Client: A tyrosine on one of the target's strands lies against two loops of my nanobody. The target is a ferrous iron transporter FeoA-like domain-containing protein from Bacteria candidate phyla.

Target: MMDVTPLASLMPGQAGVIAELHGDDSLRVRLMEMGLIRGETVHVLKYAPLGDPVELDIAGYHLSIRKGDAQRILVSPTGQPTR

Starting nanobody: EVQLQASGGGLVQAGGSLRLSCAASGRTSSIIIMAWFRQAPGKEREFVTAIVLRTGRASYTDSVKGRFTISRDNAKNTVYLEMNSLKPEDTAVYYCATIPGNPEGARVVLGEEYYWGQGTQVTVSS

Modelled complex:
Amino acid sequence: MMDVTPLASLMPGQAGVIAELHGDDSLRVRLMEMGLIRGETVHVLKYAPLGDPVELDIAGYHLSIRKGDAQRILVSPTGQPTR
Amino acid sequence: EVQLQASGGGLVQAGGSLRLSCAASGRTSSIIIMAWFRQAPGKEREFVTAIVLRTGRASYTDSVKGRFTISRDNAKNTVYLEMNSLKPEDTAVYYCATIPGNPEGARVVLGEEYYWGQGTQVTVSS
């Protein structure tokens, strides 16, 4: 079973493949519109100075989302070695 | 301000094809994503497809996968929707829309409102 973690738990420079989208239907549809769908790779670029929002590289553009929304996006980390 | 002009709608028999166009003008440098939505009579507007202009990466709602293709011509600031194997349930007003980016970073904030163009009617008869 692949481990998943909230996107909001990734540090700048880390990446993950989207596995699950949690939240109400309106959020999930909006995320699909923005390209955040299962199987897409997302990179965390930075957090704003107050820790929110988070800026992502997704589908070839930069997307700024609230940390609370990023918590609802579950990813399989791809750039982290196991050890 | 961005202005969007959708065109190419019409009447077509089931199984037929249409190609819609959405041309952008005005502050086109802020356009990052262009999308198509549709609204059938008595239904809520629904997402159909979107494309990231810089990369050409596209997403589709399930009911149109394999039948519809979105593409772009960045030199003309235009996207196209090629609709094949059309069905009567594809009958709707089709709207193109864009999500404006932040001018300083060419980035999008989740929750930004779409800028909408005028719709173009697509009618598929059996």
């Amino acid at each position: 079973m692949m481990d998943v973690t909230p996107l909001a738990s990734l540090m700048p420079g880390q990446a993950g493949v989207i596995a699950e989208l949690h939240g109400d239907d309106s959020l999930r549809v909006r995320l699909m519109e923005m390209g955040l769908i299962r199987g897409e790779t997302v990179h965390v670029l930075k957090y704003a100075p107050l820790g929110d929002p988070v800026e992502l590289d997704i589908a070839g553009y930069h997307l700024s989302i609230r940390k609370g929304d990023a918590q609802r996006i579950l990813v399989s980390p791809t750039g982290q070695p196991t050890r | 301000e961005v202005q969007l002009q959708a065109s190419g709608g019409g009447l077509v028999q089931a199984g037929g094809s249409l190609r819609l166009s959405c041309a952008a003008s005005g502050r086109t440098s802020s356009i990052i994503i262009m999308a198509w939505f549709r609204q059938a009579p008595g239904k809520e507007r629904e997402f159909v497809t979107a494309i990231v202009l810089r990369t050409g990466r596209a997403s589709y709602t399930d009911s149109v996968k394999g039948r519809f293709t979105i593409s772009r011509d960045n030199a003309k600031n235009t996207v196209y929707l090629e609709m094949n194997s059309l069905k009567p349930e594809d009958t709707a007003v089709y709207y193109c829309a864009t999500i404006p980016g932040n001018p300083e970073g060419a980035r999008v904030v989740l929750g930004e409102e779409y800028y909408w163009g005028q719709g173009t009617q697509v009618t598929v008869s059996s």

Consultant: That is Tyr61, numbering each chain sequentially rather than by an antibody scheme. Every structure and binding outcome here is computed, and none is measured.

Client: How would binding shift if the binder took on R57S and L110V?

Consultant: It would likely weaken. Binder Arg57 forms a salt bridge with target Glu40. Leu110, in CDR3, nestles among target Arg30, Leu31, Ile65 and Asp69. The mutant has no reliable pose, perhaps because both replacements are shorter.

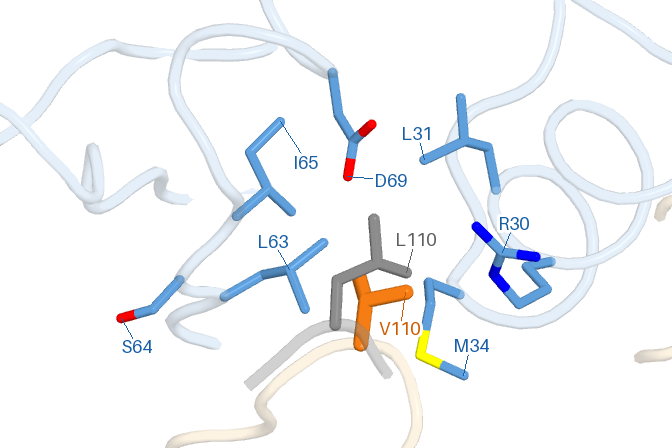
L110V near target Arg30, Leu31 and Ile65, with old side chains gray, new ones orange and target residues blue. Here and below, any dashes link polar atoms that lie close in one sampled model; the text goes by what most predictions agree on, which may be fewer bonds.

Client: True or false: with R54K, R57T and L110D, binding falls below the starting design's.

Consultant: True, as predicted, and the pose is uncertain. Binder Arg54 originally hydrogen-bonds to target Gly60's backbone. Threonine cannot keep the Glu40 salt bridge, and aspartate would bring charge into a partly hydrophobic pocket.

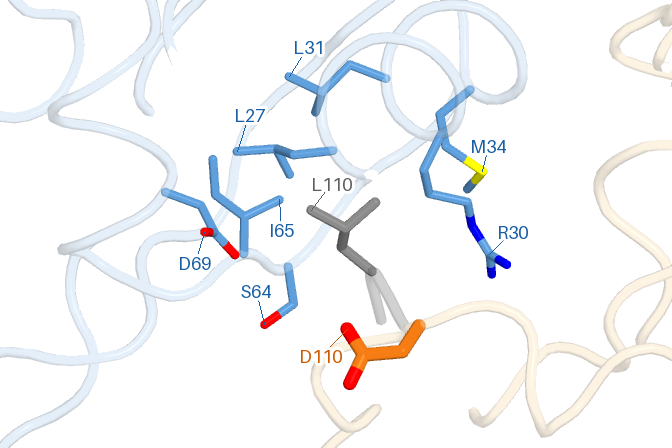
L110D laid onto the earlier pose, near target Leu31, Ile65 and Asp69.

Client: Would S59D with L110V be worth keeping?

Consultant: No, predicted binding declines, with no dependable pose. Binder Ser59, in CDR2, grazes target Met32 and Glu33, so aspartate might be repelled. The shorter valine could equally be responsible.

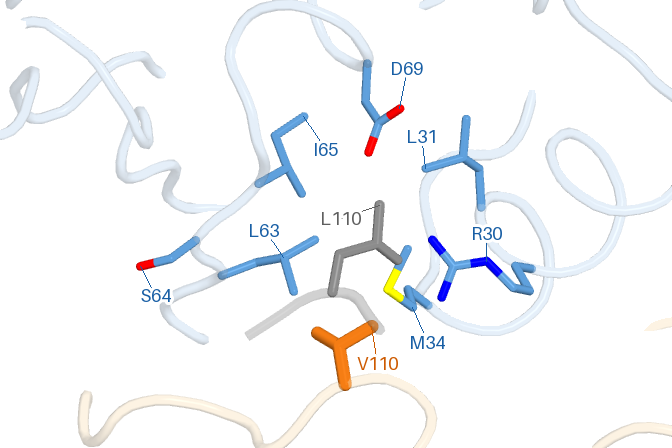
L110V near target Leu31, Met34 and Ile65.

Client: Could A106S and V108Y give a tighter hold?

Consultant: No, a looser one is expected, and placement is unclear. Binder Ala106 only brushes the target, but Val108 sits against target Met34, Tyr61 and Leu63, pairing backbones with His62 and Ser64. Tyrosine may be too bulky there.

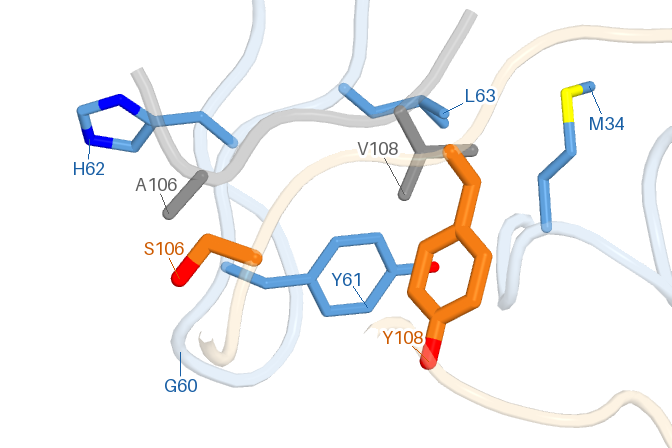
V108Y and A106S near target Met34, Tyr61, His62 and Leu63.

Client: Does the R54S, S59I, G111Y mutant retain less affinity?

Consultant: Yes, less is predicted, without a trustworthy pose. Serine may miss Arg54's bond to target Gly60. The other mutations add bulk where the binder skims the target's helix, possibly crowding it.

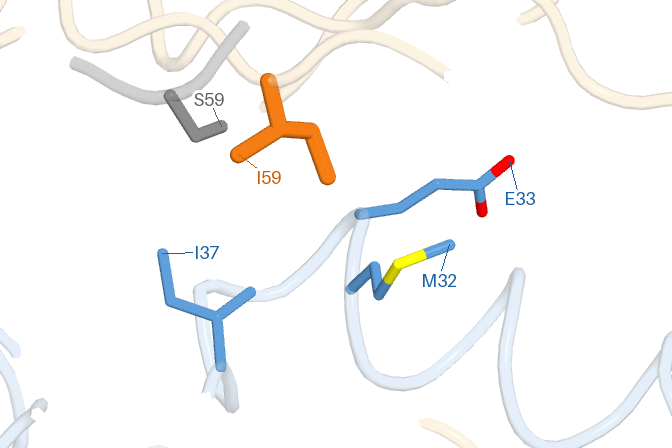
S59I near target Met32, Glu33 and Ile37.

Client: How would binding shift with I99V and L110I?

Consultant: It would likely weaken, with no settled pose. Binder Ile99 rests on target Met34, and valine trims it. Isoleucine at 110 branches closer to the backbone than leucine, so shape may matter alongside hydrophobicity.

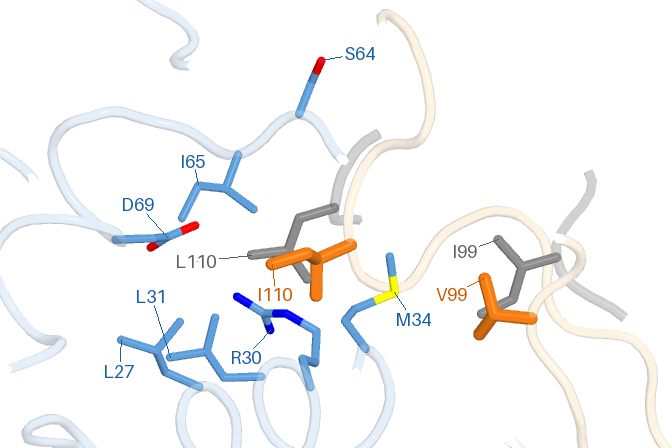
L110I and I99V near target Leu31, Met34 and Ile65.

Client: True or false: V52I, R107H and V109E leave binding weaker.

Consultant: False; predicted binding is far better, and this becomes the working design. Binder Ile52 keeps valine's contact with target Tyr61 and adds Ala59. His107 stays against target His62, giving up a salt bridge to Glu55 but removing a positive charge beside Lys46. Glu109 makes only glancing contacts. Binder Ser59 now meets target Met32 and Ile37, and Leu110's backbone bonds to Arg30. No mutation earns the credit alone.

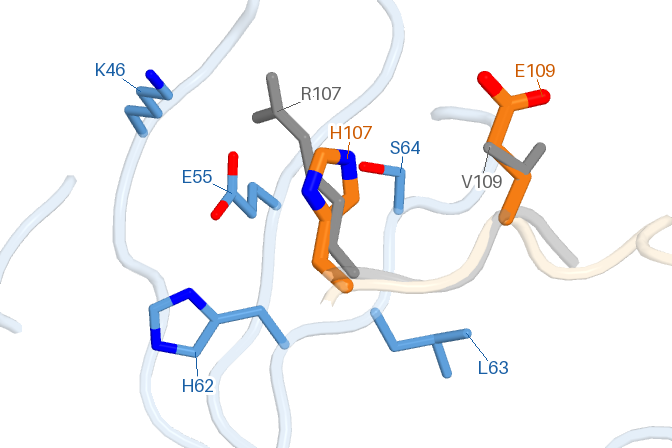
R107H and V109E near target Lys46, Glu55, His62 and Ser64.

Client: Would I52P and G105K be worth keeping?

Consultant: Yes, modelled binding improves, so both join the working design. Binder Pro52 keeps target Ala59 but leaves Tyr61, while Lys105 grazes His62, where glycine had no steady contact. Binder Thr55 loses its hydrogen bond to target Ala59, and Ser59 leaves Ile37. Contacts don't explain the gain; proline may stiffen CDR2.

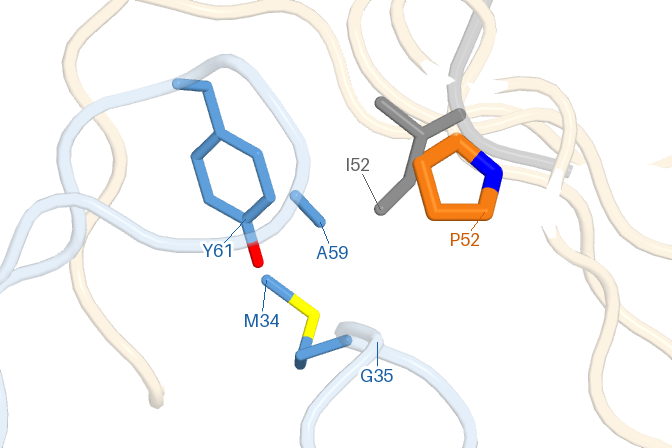
I52P near target Ala59 and Tyr61.

Client: Could I32P and P52Y tighten the hold?

Consultant: No, a far looser hold is predicted. Position 32, in CDR1, still touches target Tyr61. Binder Tyr52 reaches beyond target Ala59 to Gly35 and Glu40, but binder Ala50 loses target Glu33. The ring may displace its neighbours, or proline may distort CDR1.

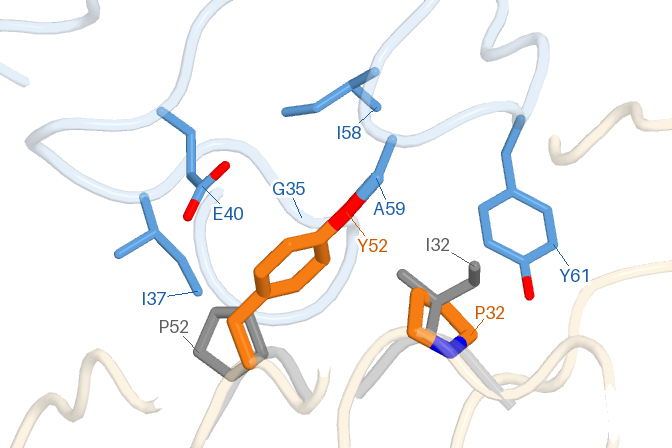
P52Y and I32P near target Gly35, Glu40, Ala59 and Tyr61, with the old binder laid onto the new pose.

Client: Does the P52I, A106N mutant retain less affinity than the working design?

Consultant: Yes, it is expected to. Binder Ile52 trades target Ala59 for Tyr61. Asn106 keeps alanine's backbone bond to target His62, adding Tyr61 contact and a hydrogen bond to Gly60. CDR2's contacts reshuffle, with Arg54 leaving target Gly60. Losing proline may outweigh the additions.

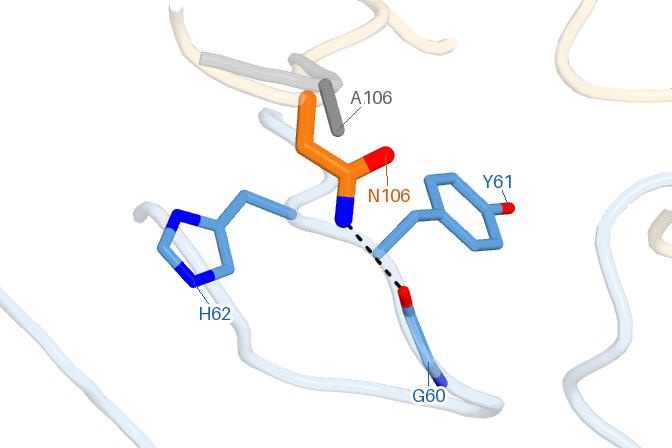
A106N near target Gly60, Tyr61 and His62.

Client: How would binding shift with S59D, E112M and Y114L?

Consultant: It would likely weaken greatly, with no credible pose. In the working design, binder Ser59 hydrogen-bonds to target Met32's backbone, Glu112's backbone to Arg30, and Tyr114 to Glu33. Leucine lacks tyrosine's hydroxyl, and aspartate adds charge near that glutamate.

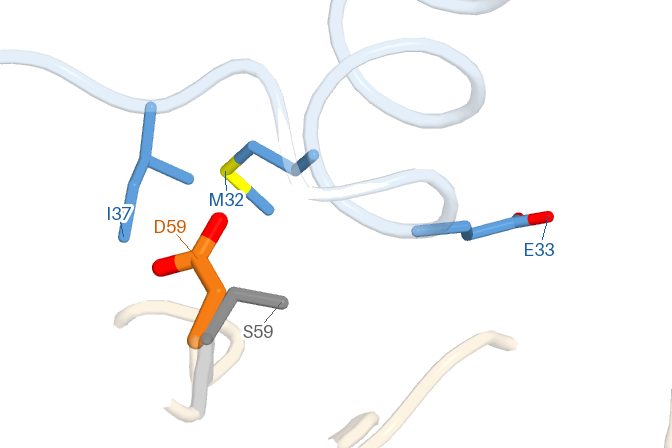
S59D laid onto the earlier pose, near target Met32, Glu33 and Ile37.

Client: True or false: I32V, I33V and S59E reduce binding.

Consultant: True, sharply in the prediction, and the pose is unresolved. Both binder isoleucines lean on target Tyr61, and Ile33 also on Met34. Valines offer less surface, while glutamate replaces serine's hydroxyl with another acid near target Glu33.

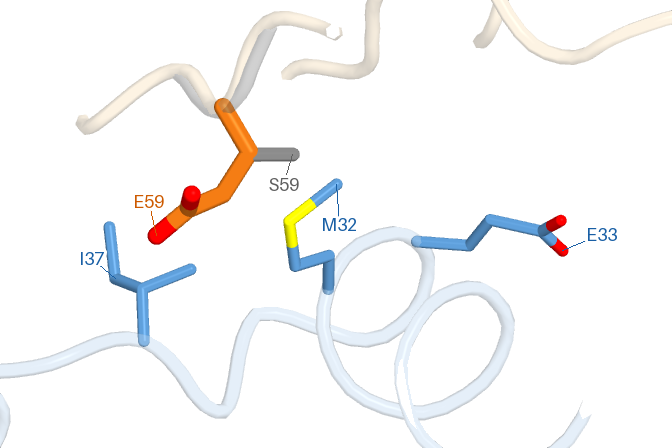
S59E laid onto the earlier pose, near target Met32, Glu33 and Ile37.

Client: Would R54T, H107L and V108Y be worth keeping?

Consultant: No, computed binding declines. Binder Thr54 swaps contact with target Gly60 for a bond to Ala59's backbone. Leu107 touches more of the target's strand but lacks histidine's hydrogen bond to Ser64. Tyr108 keeps target Tyr61 yet loses Met34 and Leu63, and binder Leu110's backbone bond to Ser64 disappears. CDR3 seems less well seated.

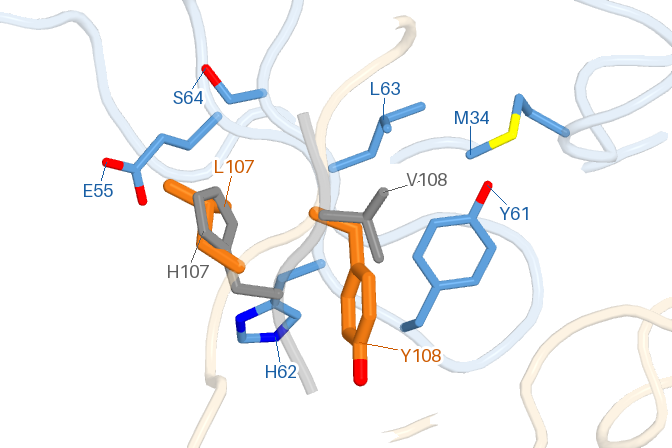
V108Y and H107L near target Met34, Tyr61, Leu63 and Ser64.

Client: Could I33K, R54K and A106N give a tighter hold?

Consultant: No, the modelled hold is much looser. Binder Lys33 hydrogen-bonds to target Tyr61 and the backbones of Glu33 and Met34, but loses isoleucine's packing on Met34. Lys54 leaves target Gly60, while Asn106 again bonds to it. Binder Phe47, Ala50 and Pro52 also lose contacts. The new bonds may not repay burying a charge.

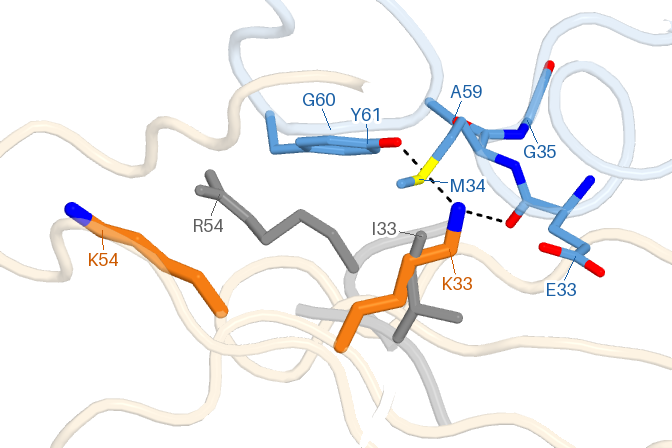
I33K and R54K near target Glu33, Met34, Gly60 and Tyr61.

Client: Does the I32V, G111D mutant retain less affinity?

Consultant: No, it is predicted to hold more, and becomes the working design. Binder Val32 still meets target Tyr61. Asp111, like glycine, only grazes target Arg30, and binder His107 leaves target His62. Attraction between aspartate and arginine is plausible, but the contacts don't explain the improvement.

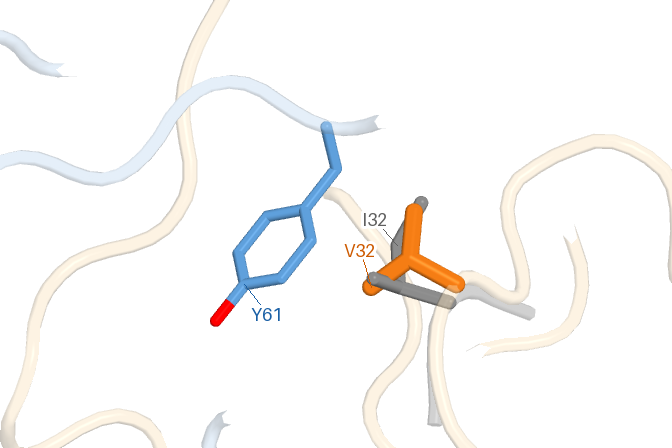
I32V beside target Tyr61.

Client: How would binding shift with V108P and L110K?

Consultant: It would likely weaken greatly, with no reliable pose. Binder Val108 and Leu110 both pair backbones with target Ser64. Proline lacks an amide hydrogen for strand pairing, and lysine would bring charge against target Leu31, Met34 and Ile65.

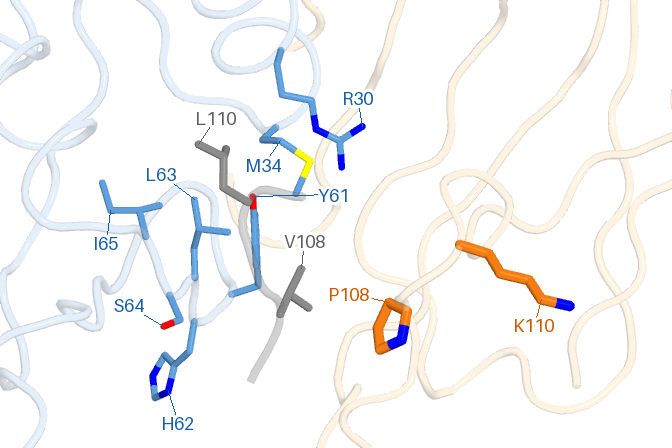
L110K and V108P laid onto the earlier pose, near target Arg30, Met34, Ser64 and Ile65.

Client: Which design comes out best overall?

Consultant: The one carrying I32V, V52P, G105K, R107H, V109E and G111D. Its interface is confidently modelled, and its predicted binding far exceeds the starting design's.

Final nanobody: EVQLQASGGGLVQAGGSLRLSCAASGRTSSIVIMAWFRQAPGKEREFVTAIPLRTGRASYTDSVKGRFTISRDNAKNTVYLEMNSLKPEDTAVYYCATIPGNPEKAHVELDEEYYWGQGTQVTVSS

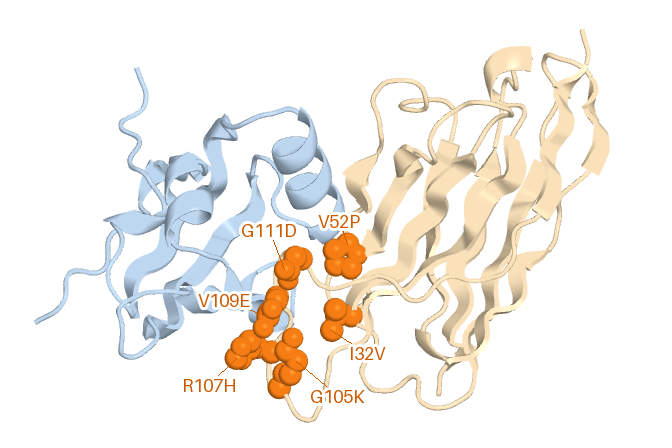
The final complex, with the target pale blue, the binder pale orange and changed side chains as orange spheres.

Client: What does this target want from a binder?

Consultant: The predictions favor a CDR3 that pairs backbones with target Ser64, with compact Val108 against Tyr61 and Leu63, and Leu110 between helix and strand. They favor aliphatic side chains at binder positions 32, 33 and 99 covering target Tyr61 and Met34, and Phe37, Phe47 and hydrogen-bonding Tyr114 around target Glu33. In CDR2, they favor proline at 52, arginine at 54 against target Gly60, arginine at 57 for Glu40, and small, neutral Ser59 for Met32's backbone.

They disfavor replacing Leu110, tyrosine at 52 or 108, proline at 108, lysine at 33 and acids at 59. Every mutation came with others, so these preferences remain inferences.